Designing a nanobody against a DUF4279 domain-containing protein

The target, a DUF4279 domain-containing protein from Betaproteobacteria: MSYIYSVRILIKHPFLRVEEITENMGVEPNFSWNFNDEGKIETMWSLVTWTERERFFFREIGMVVNWLEERSTFIKEINARGGSLMLIVQLSGEENIGDELSSKTMIRVAELGASIGVEVFPNLQRHD

The starting nanobody, numbered sequentially along its chain: EVQLVESGGGLVQAGGSLRLSCVASGIKSKIPFMAWYRQPPGNERDWVATILDEDTDYADSVKGRFTVSRDNAKNTLYLQMNSLEPEDTATYYCWDYFRRIWGQGTLVTVSS

Co-folded model of the target and the binder:
């Protein structure tokens, strides 16, 4: 049985613009807005990866962390200037699942100045 | 329009080797985060290997036998398959994690 999960890279920043974040990340976001857009008090930059693997939903975190470490100077600058980066595991499905996030990976995430979140979407249909 | 096109499948005897290609068309930029999946006849699609920039990961069933790589100048993802077994028989697909698109697949048949 397949489970759908995704890893969302979420950057928020009081004044960096989407264009600057995109240039430093080297990839276009799925969803974004700039600070001072109508109703927005901060820039939001969001990139989602999609996977159709069984239950090992933290496995992608290690690879994404490796990718982020190539950008560590920029990510530390984000944090130093009042922004944040969160890695969010997005889970959906109907069965009991679990996975382990290793202490080594947690240390690497902390060294980047990032955090890990979990979002659960009960009763969601698979995306294809 | 962005499309992924797999090629290189065919009939091969057990113990043999094949190299699959996945060419990305309709874009000029590299695709940093990709995977190979396979679907055995009558079964669900299974993950085979992932590449993100230079980092790679493999399903336990193929470790040591399969190698994923890419040529960024050609926007091409490769899967080198060695020591093939009948259980490797499947349609092989490439996957773009960011664009959420599949290729059309290429059939690999491993005879005993």
């Amino acid at each position: 049985m397949s489970y759908i999960y995704s890893v969302r890279i979420l950057i928020k920043h009081p004044f960096l613009r989407v264009e600057e974040i995109t240039e430093n990340m080297g990839v276009e976001p799925n969803f974004s807005w700039n600070f001072n857009d109508e109703g927005k008090i901060e820039t939001m930059w969001s990139l989602v990866t999609w996977t159709e693997r069984e239950r090992f939903f933290f496995r992608e975190i290690g690879m994404v962390v490796n990718w982020l470490e190539e950008r560590s100077t920029f990510i530390k600058e984000i944090n130093a200037r009042g922004g944040s980066l969160m890695l969010i595991v997005q889970l959906s499905g109907e069965e009991n699942i679990g996975d382990e996030l290793s202490s080594k990976t947690m240390i690497r995430v902390a060294e980047l100045g990032a955090s890990i979140g979990v979002e659960v979407f009960p009763n969601l249909q698979r995306h294809d | 329009e962005v499309q992924l096109v797999e090629s290189g499948g065919g009939l091969v005897q057990a113990g043999g080797s094949l190299r699959l290609s996945c060419v990305a068309s309709g874009i000029k930029s590299k695709i940093p985060f990709m995977a190979w999946y396979r679907q055995p006849p009558g079964n669900e699609r299974d993950w085979v290997a992932t590449i993100l920039d230079e980092d790679t990961d493999y399903a336990d069933s193929v470790k040591g036998r399969f190698t994923v790589s890419r040529d960024n100048a050609k926007n091409t993802l490769y899967l080198q398959m060695n020591s093939l077994e009948p259980e490797d028989t499947a349609t092989y697909y490439c996957w773009d994690y960011f664009r959420r698109i599949w290729g059309q697949g290429t059939l690999v048949t491993v005879s005993s």

All structures and binding outcomes here come from computer predictions, not measurements.

Q: The nanobody's Tyr58, in CDR2, hydrogen-bonds through its backbone to the target's Arg59. What does Y58Q do?

A: Predicted binding is about the same, though the mutant's placement on the target is uncertain. A backbone contact may not need any particular side chain. The starting design remains the current lead.

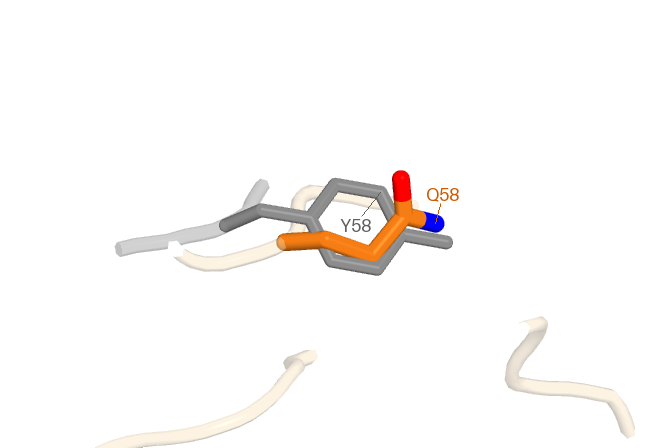
Y58Q, with no target residue near enough to draw; close-ups show the old side chain in gray, the new in orange and target residues in blue. In every panel, a dashed line is a polar contact in that particular model; the description keeps to bonds found in a majority of the models.

Q: Arg100, in CDR3, lies against the target's Trp50. How does R100Y fare?

A: It is predicted to bind more weakly and is dropped. No reliable complex emerges, but a rigid ring may be a poor substitute for arginine's flexible, charged chain.

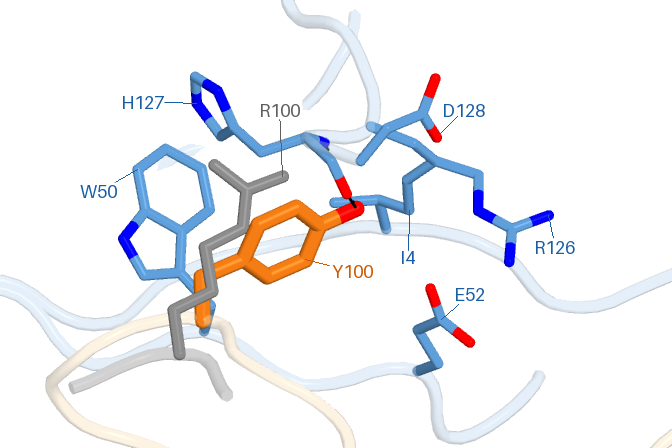
R100Y with target residues including Trp50 and Glu52.

Q: Phe98, in CDR3, touches the target's Val27, Leu47 and Thr49. What follows from F98I?

A: The modelled interaction gets stronger, and this mutant becomes the current lead. Ile98 touches only Leu47, so the fit of a compact aliphatic group seems to matter more here than the extent of contact.

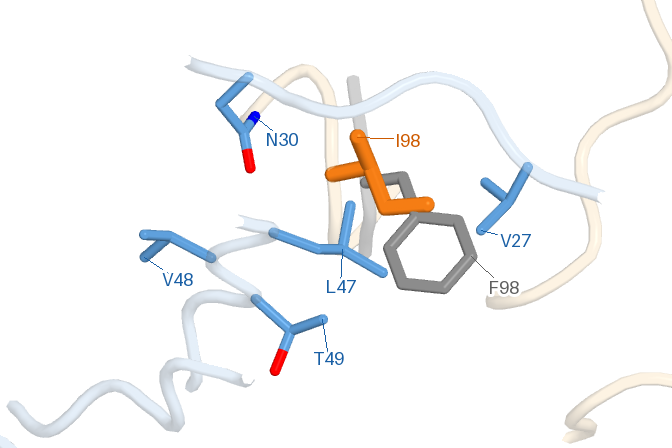
F98I with target residues including Val27, Leu47 and Thr49.

Q: In the current lead, CDR2's Asp53 touches and hydrogen-bonds to the target's Trp67 and forms a salt bridge with Arg71, close to the like-charged Glu70. What about D53N?

A: It ranks far lower, with no dependable binding position, and is discarded. Asparagine keeps the size but removes the charge, suggesting that attraction to Arg71 outweighs repulsion from Glu70.

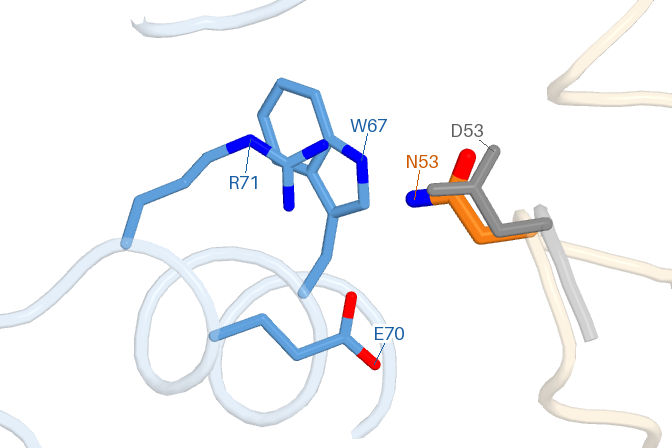
D53N laid onto the earlier design's pose, with the target's Trp67, Glu70 and Arg71.

Q: The nanobody's Tyr58 still meets the target's Arg59 through its backbone. Does Y58M change anything?

A: The ranking hardly moves, and the current lead stays. Met58 only grazes Arg59. As with glutamine, the result suggests that this side chain contributes little.

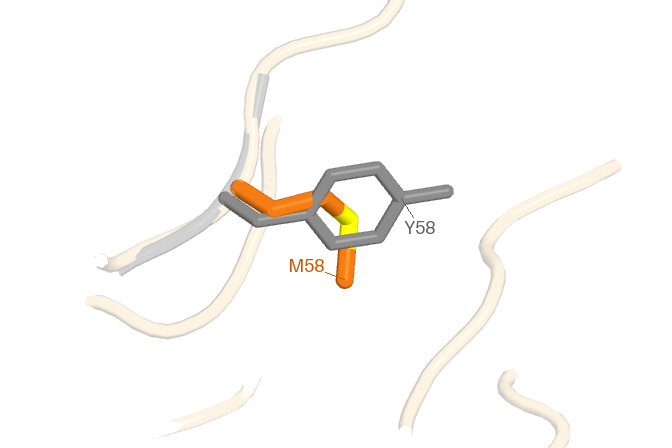
Y58M, with no target residue close enough to show.

Q: What if CDR3's Arg100, resting on the target's Trp50, undergoes R100I?

A: The mutant is expected to be a much weaker binder and is set aside. Its docking is unresolved, but short, branched isoleucine plausibly lacks the reach and charge that suit this position.

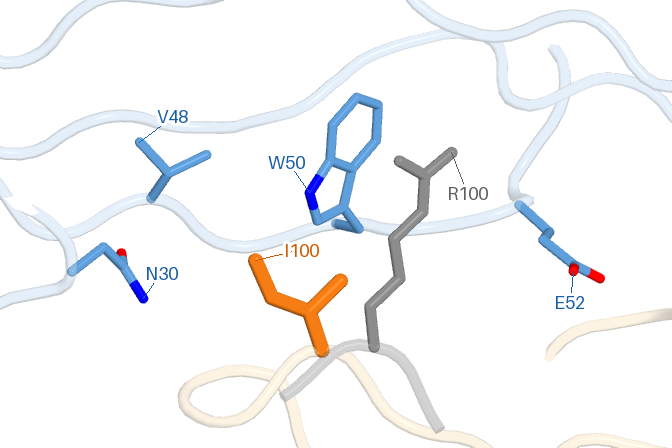
R100I with the target's Asn30, Val48, Trp50 and Glu52.

Q: Trp95, in CDR3, presses against the target's Trp50 and hydrogen-bonds to its backbone. What is the effect of W95L?

A: It is predicted to impair binding severely, so Trp95 stays. The model cannot place the mutant with confidence. Leucine has neither the broad ring nor its NH donor, and either loss could matter.

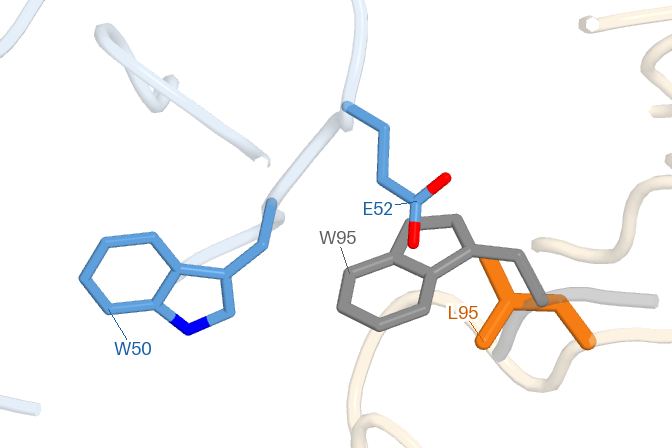
W95L with the target's Trp50 and Glu52.

Q: Asp57, in CDR2, forms a salt bridge with Arg59 on a target helix. How does D57Y compare?

A: The modelled interaction gets much weaker, with no clear pose, and the substitution is rejected. Tyrosine cannot form the salt bridge, and its bulk may also crowd the helix.

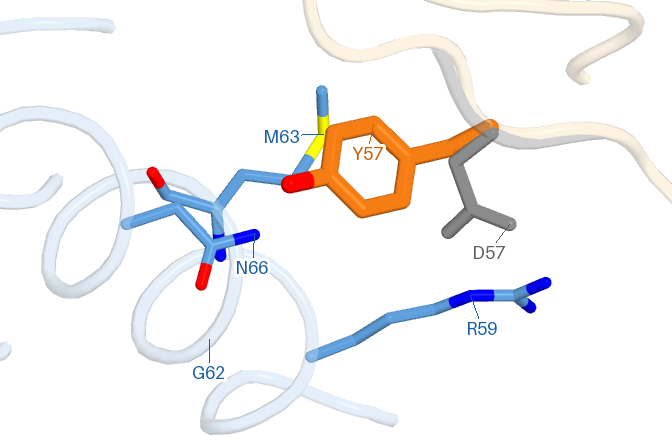
D57Y laid onto the earlier design's pose, with the target's Arg59, Gly62, Met63 and Asn66.

Q: Tyr97, in CDR3, lies along the target's strand at Thr49, Trp50 and Thr51, sharing a backbone-to-backbone hydrogen bond with Trp50. What happens with Y97K?

A: This mutant is predicted to bind much more tightly and takes over as the current lead. Lys97 keeps the backbone pairing, adds hydrogen bonds to Trp50's backbone and to Thr51, and forms a salt bridge with Glu60. Its amine probably satisfies polar groups that the ring could not.

Other contacts shift too. The nanobody's Phe33 leaves the target's Glu60 for Leu47 and Trp67, and the backbone of its Arg45 bonds to the target's Arg53. Meanwhile the target's Trp67 loses its contact with the nanobody's Leu52 and its hydrogen bond with Asp53.

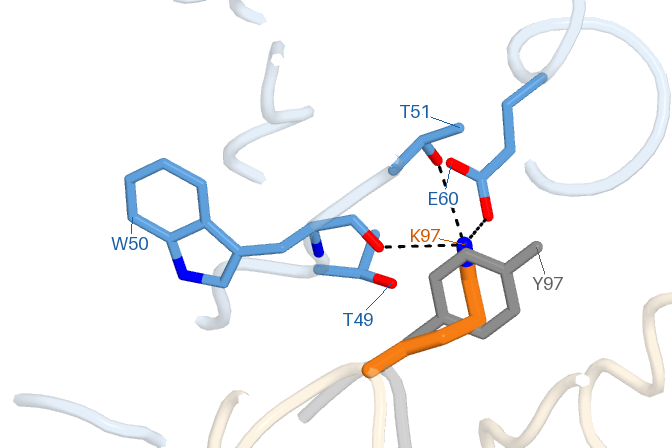
Y97K with the target's Thr49, Trp50, Thr51 and Glu60.

Q: Thr50, in CDR2, sits against the target's Met63. How does T50K rank?

A: It ranks far lower and is not kept. No trustworthy pose is found, but a long, charged chain may not fit where little threonine meets the methionine.

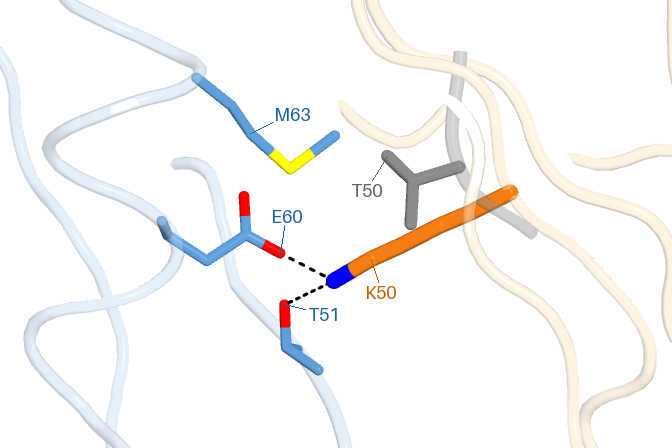
T50K with the target's Thr51, Glu60 and Met63.

Q: Phe33, in CDR1, now touches the target's Leu47, Thr49 and Trp67. What comes of F33M?

A: Predicted binding is much weaker and the pose uncertain, so Phe33 stays. Methionine is also hydrophobic, which suggests that the flat ring's shape matters here.

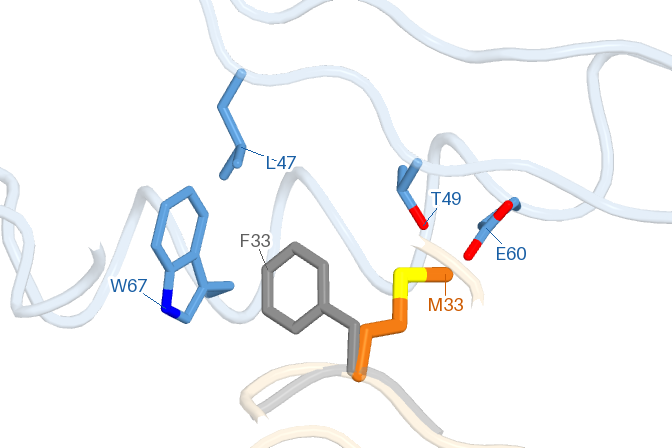
F33M laid onto the earlier design's pose, with the target's Leu47, Thr49, Glu60 and Trp67.

Q: CDR3's Lys97 hydrogen-bonds to the target's Trp50 and Thr51 and pairs with Glu60. What does K97R do?

A: It is predicted to impair binding, and lysine is retained. Arg97 preserves the Trp50 bonds and the salt bridge but loses the bond to Thr51. The nanobody's Trp95 gains contact with the strand, while its Tyr37, Glu44 and Arg45 lose contacts with the target's Arg53. Charge alone seems insufficient, and lysine's smaller tip may fit better.

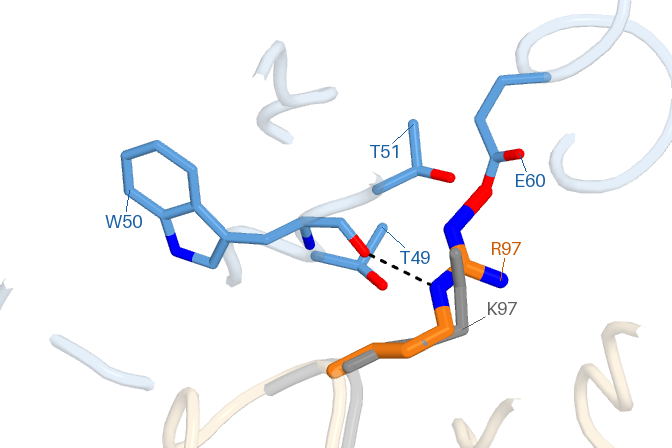
K97R with the target's Thr49, Trp50, Thr51 and Glu60.

Q: CDR3's Arg100 still leans on the target's Trp50. How does the charge reversal R100E turn out?

A: The modelled interaction gets weaker, leaving the current lead in place. Glu100 touches Trp50 and even hydrogen-bonds to it, but the nanobody's Trp95 loses its bond to that residue's backbone, and Tyr37 parts from the target's Arg53. All the replacements so far remove a positive charge, which may be favored near the target's Trp50 and Glu52.

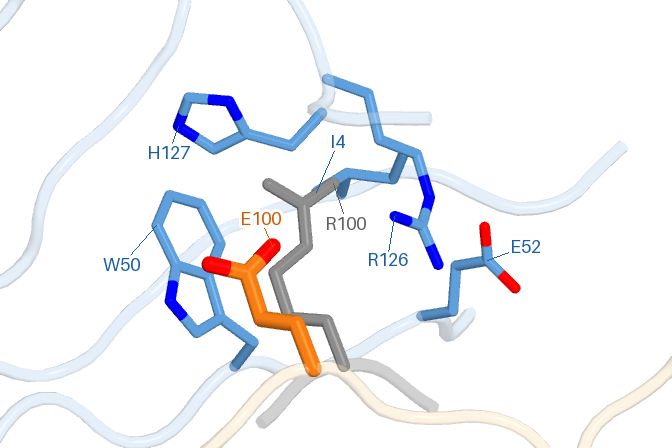
R100E with target residues including Ile4, Trp50 and Glu52.

Q: Ile98, in CDR3, contacts the target's Leu47. What is the outcome of I98Y?

A: The mutant is expected to be a far weaker binder, so isoleucine stays. Tyr98 still reaches Leu47, but the nanobody's Tyr37 and Leu52 lose touch with the target's Arg53 and Val64, respectively. Since phenylalanine also ranked below isoleucine, a ring here may nudge the nanobody out of position.

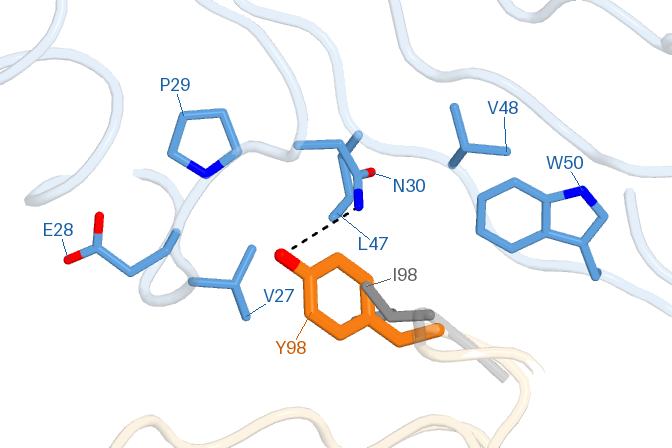
I98Y with target residues including Val27, Asn30 and Leu47.

Q: Leu52, in CDR2, nestles against Glu60, Met63 and Val64 on the target's helix. What does L52F bring?

A: It is predicted to improve binding and is carried forward as the current lead. Phe52 keeps those contacts and also reaches Thr49 and Trp67, while the nanobody's Trp95 gains packing against the target's Trp50. The larger ring probably fills the space between helix and strand more completely.

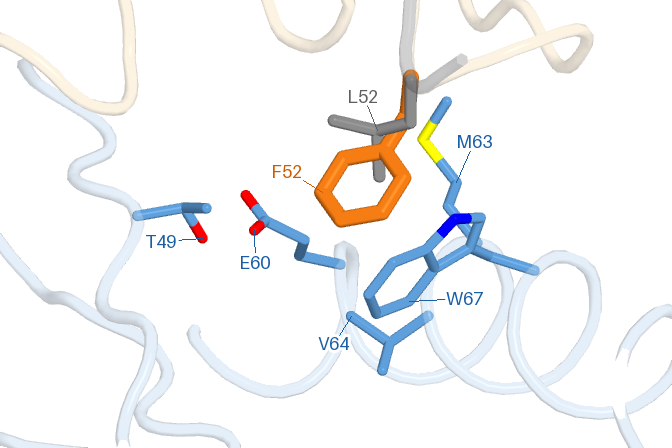
L52F with the target's Thr49, Glu60, Met63, Val64 and Trp67.

Q: With Phe52 nearby, CDR2's Thr50 still touches the target's Met63. How does T50K fare in this setting?

A: It is again predicted to bind far more weakly, with no settled pose, and is dropped. The repeat supports the idea that lysine's length or charge is a poor match here.

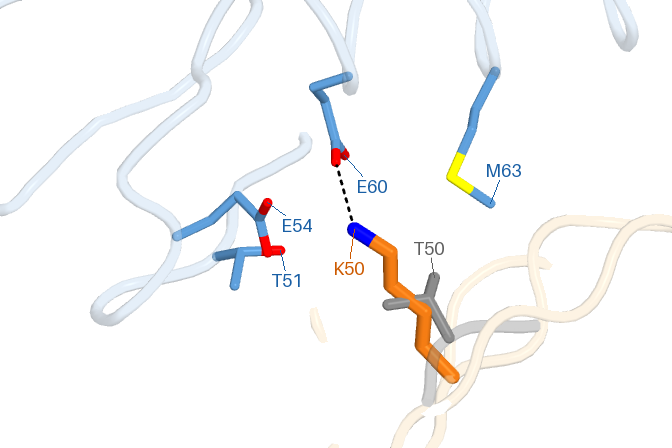
T50K with the target's Thr51, Glu54, Glu60 and Met63.

Q: CDR1's Phe33 spans the target's Leu47, Thr49 and Trp67. What happens with F33G?

A: The mutant ranks lower and is not adopted. Gly33 makes no stable contact with the target. The nanobody's Ile98 picks up the target's Thr49, but Phe52 loses Glu60. The ring again seems useful, though the contacts do not explain why glycine costs less than methionine did in the preceding lead.

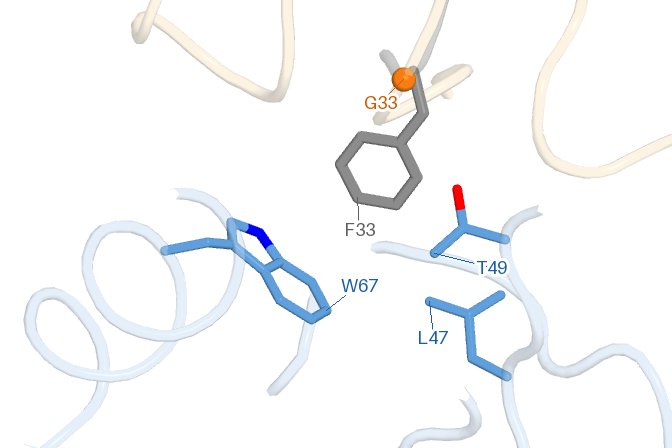
F33G with the target's Leu47, Thr49 and Trp67.

The best design overall carries L52F/Y97K/I98 in place of the starting Leu52, Tyr97 and Phe98, that is, L52F/Y97K/F98I. It has a confidently modelled interface and is predicted to bind much more tightly than the starting nanobody.

Its sequence: EVQLVESGGGLVQAGGSLRLSCVASGIKSKIPFMAWYRQPPGNERDWVATIFDEDTDYADSVKGRFTVSRDNAKNTLYLQMNSLEPEDTATYYCWDKIRRIWGQGTLVTVSS

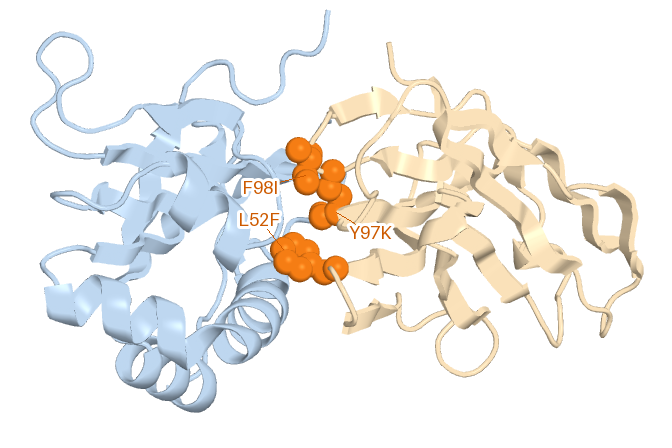
The whole final complex, with the target in pale blue, the nanobody in pale orange and side chains that differ from the start as orange spheres.

The predictions favor a binder that grips both the target's strand from Leu47 to Glu52 and its helix from Arg59 to Trp67. Along the strand, they favor lysine at nanobody position 97, bonding to the target's Trp50 and Thr51 and reaching across to Glu60. Tryptophan at 95 and arginine at 100 suit the target's Trp50, and a compact isoleucine at 98 suits its Leu47.

Between strand and helix, the predictions favor phenylalanine at nanobody positions 33 and 52. On the helix, they favor a small threonine at 50 against the target's Met63, aspartate at 57 to pair with its Arg59, and aspartate at 53 near its Trp67 and Arg71. Position 58 appears tolerant.

The changes to avoid, by these predictions, are an aromatic ring at 98, lysine at 50, tyrosine or arginine at 97, and loss of the rings at 33 and 95 or of the charges at 53, 57 and 100.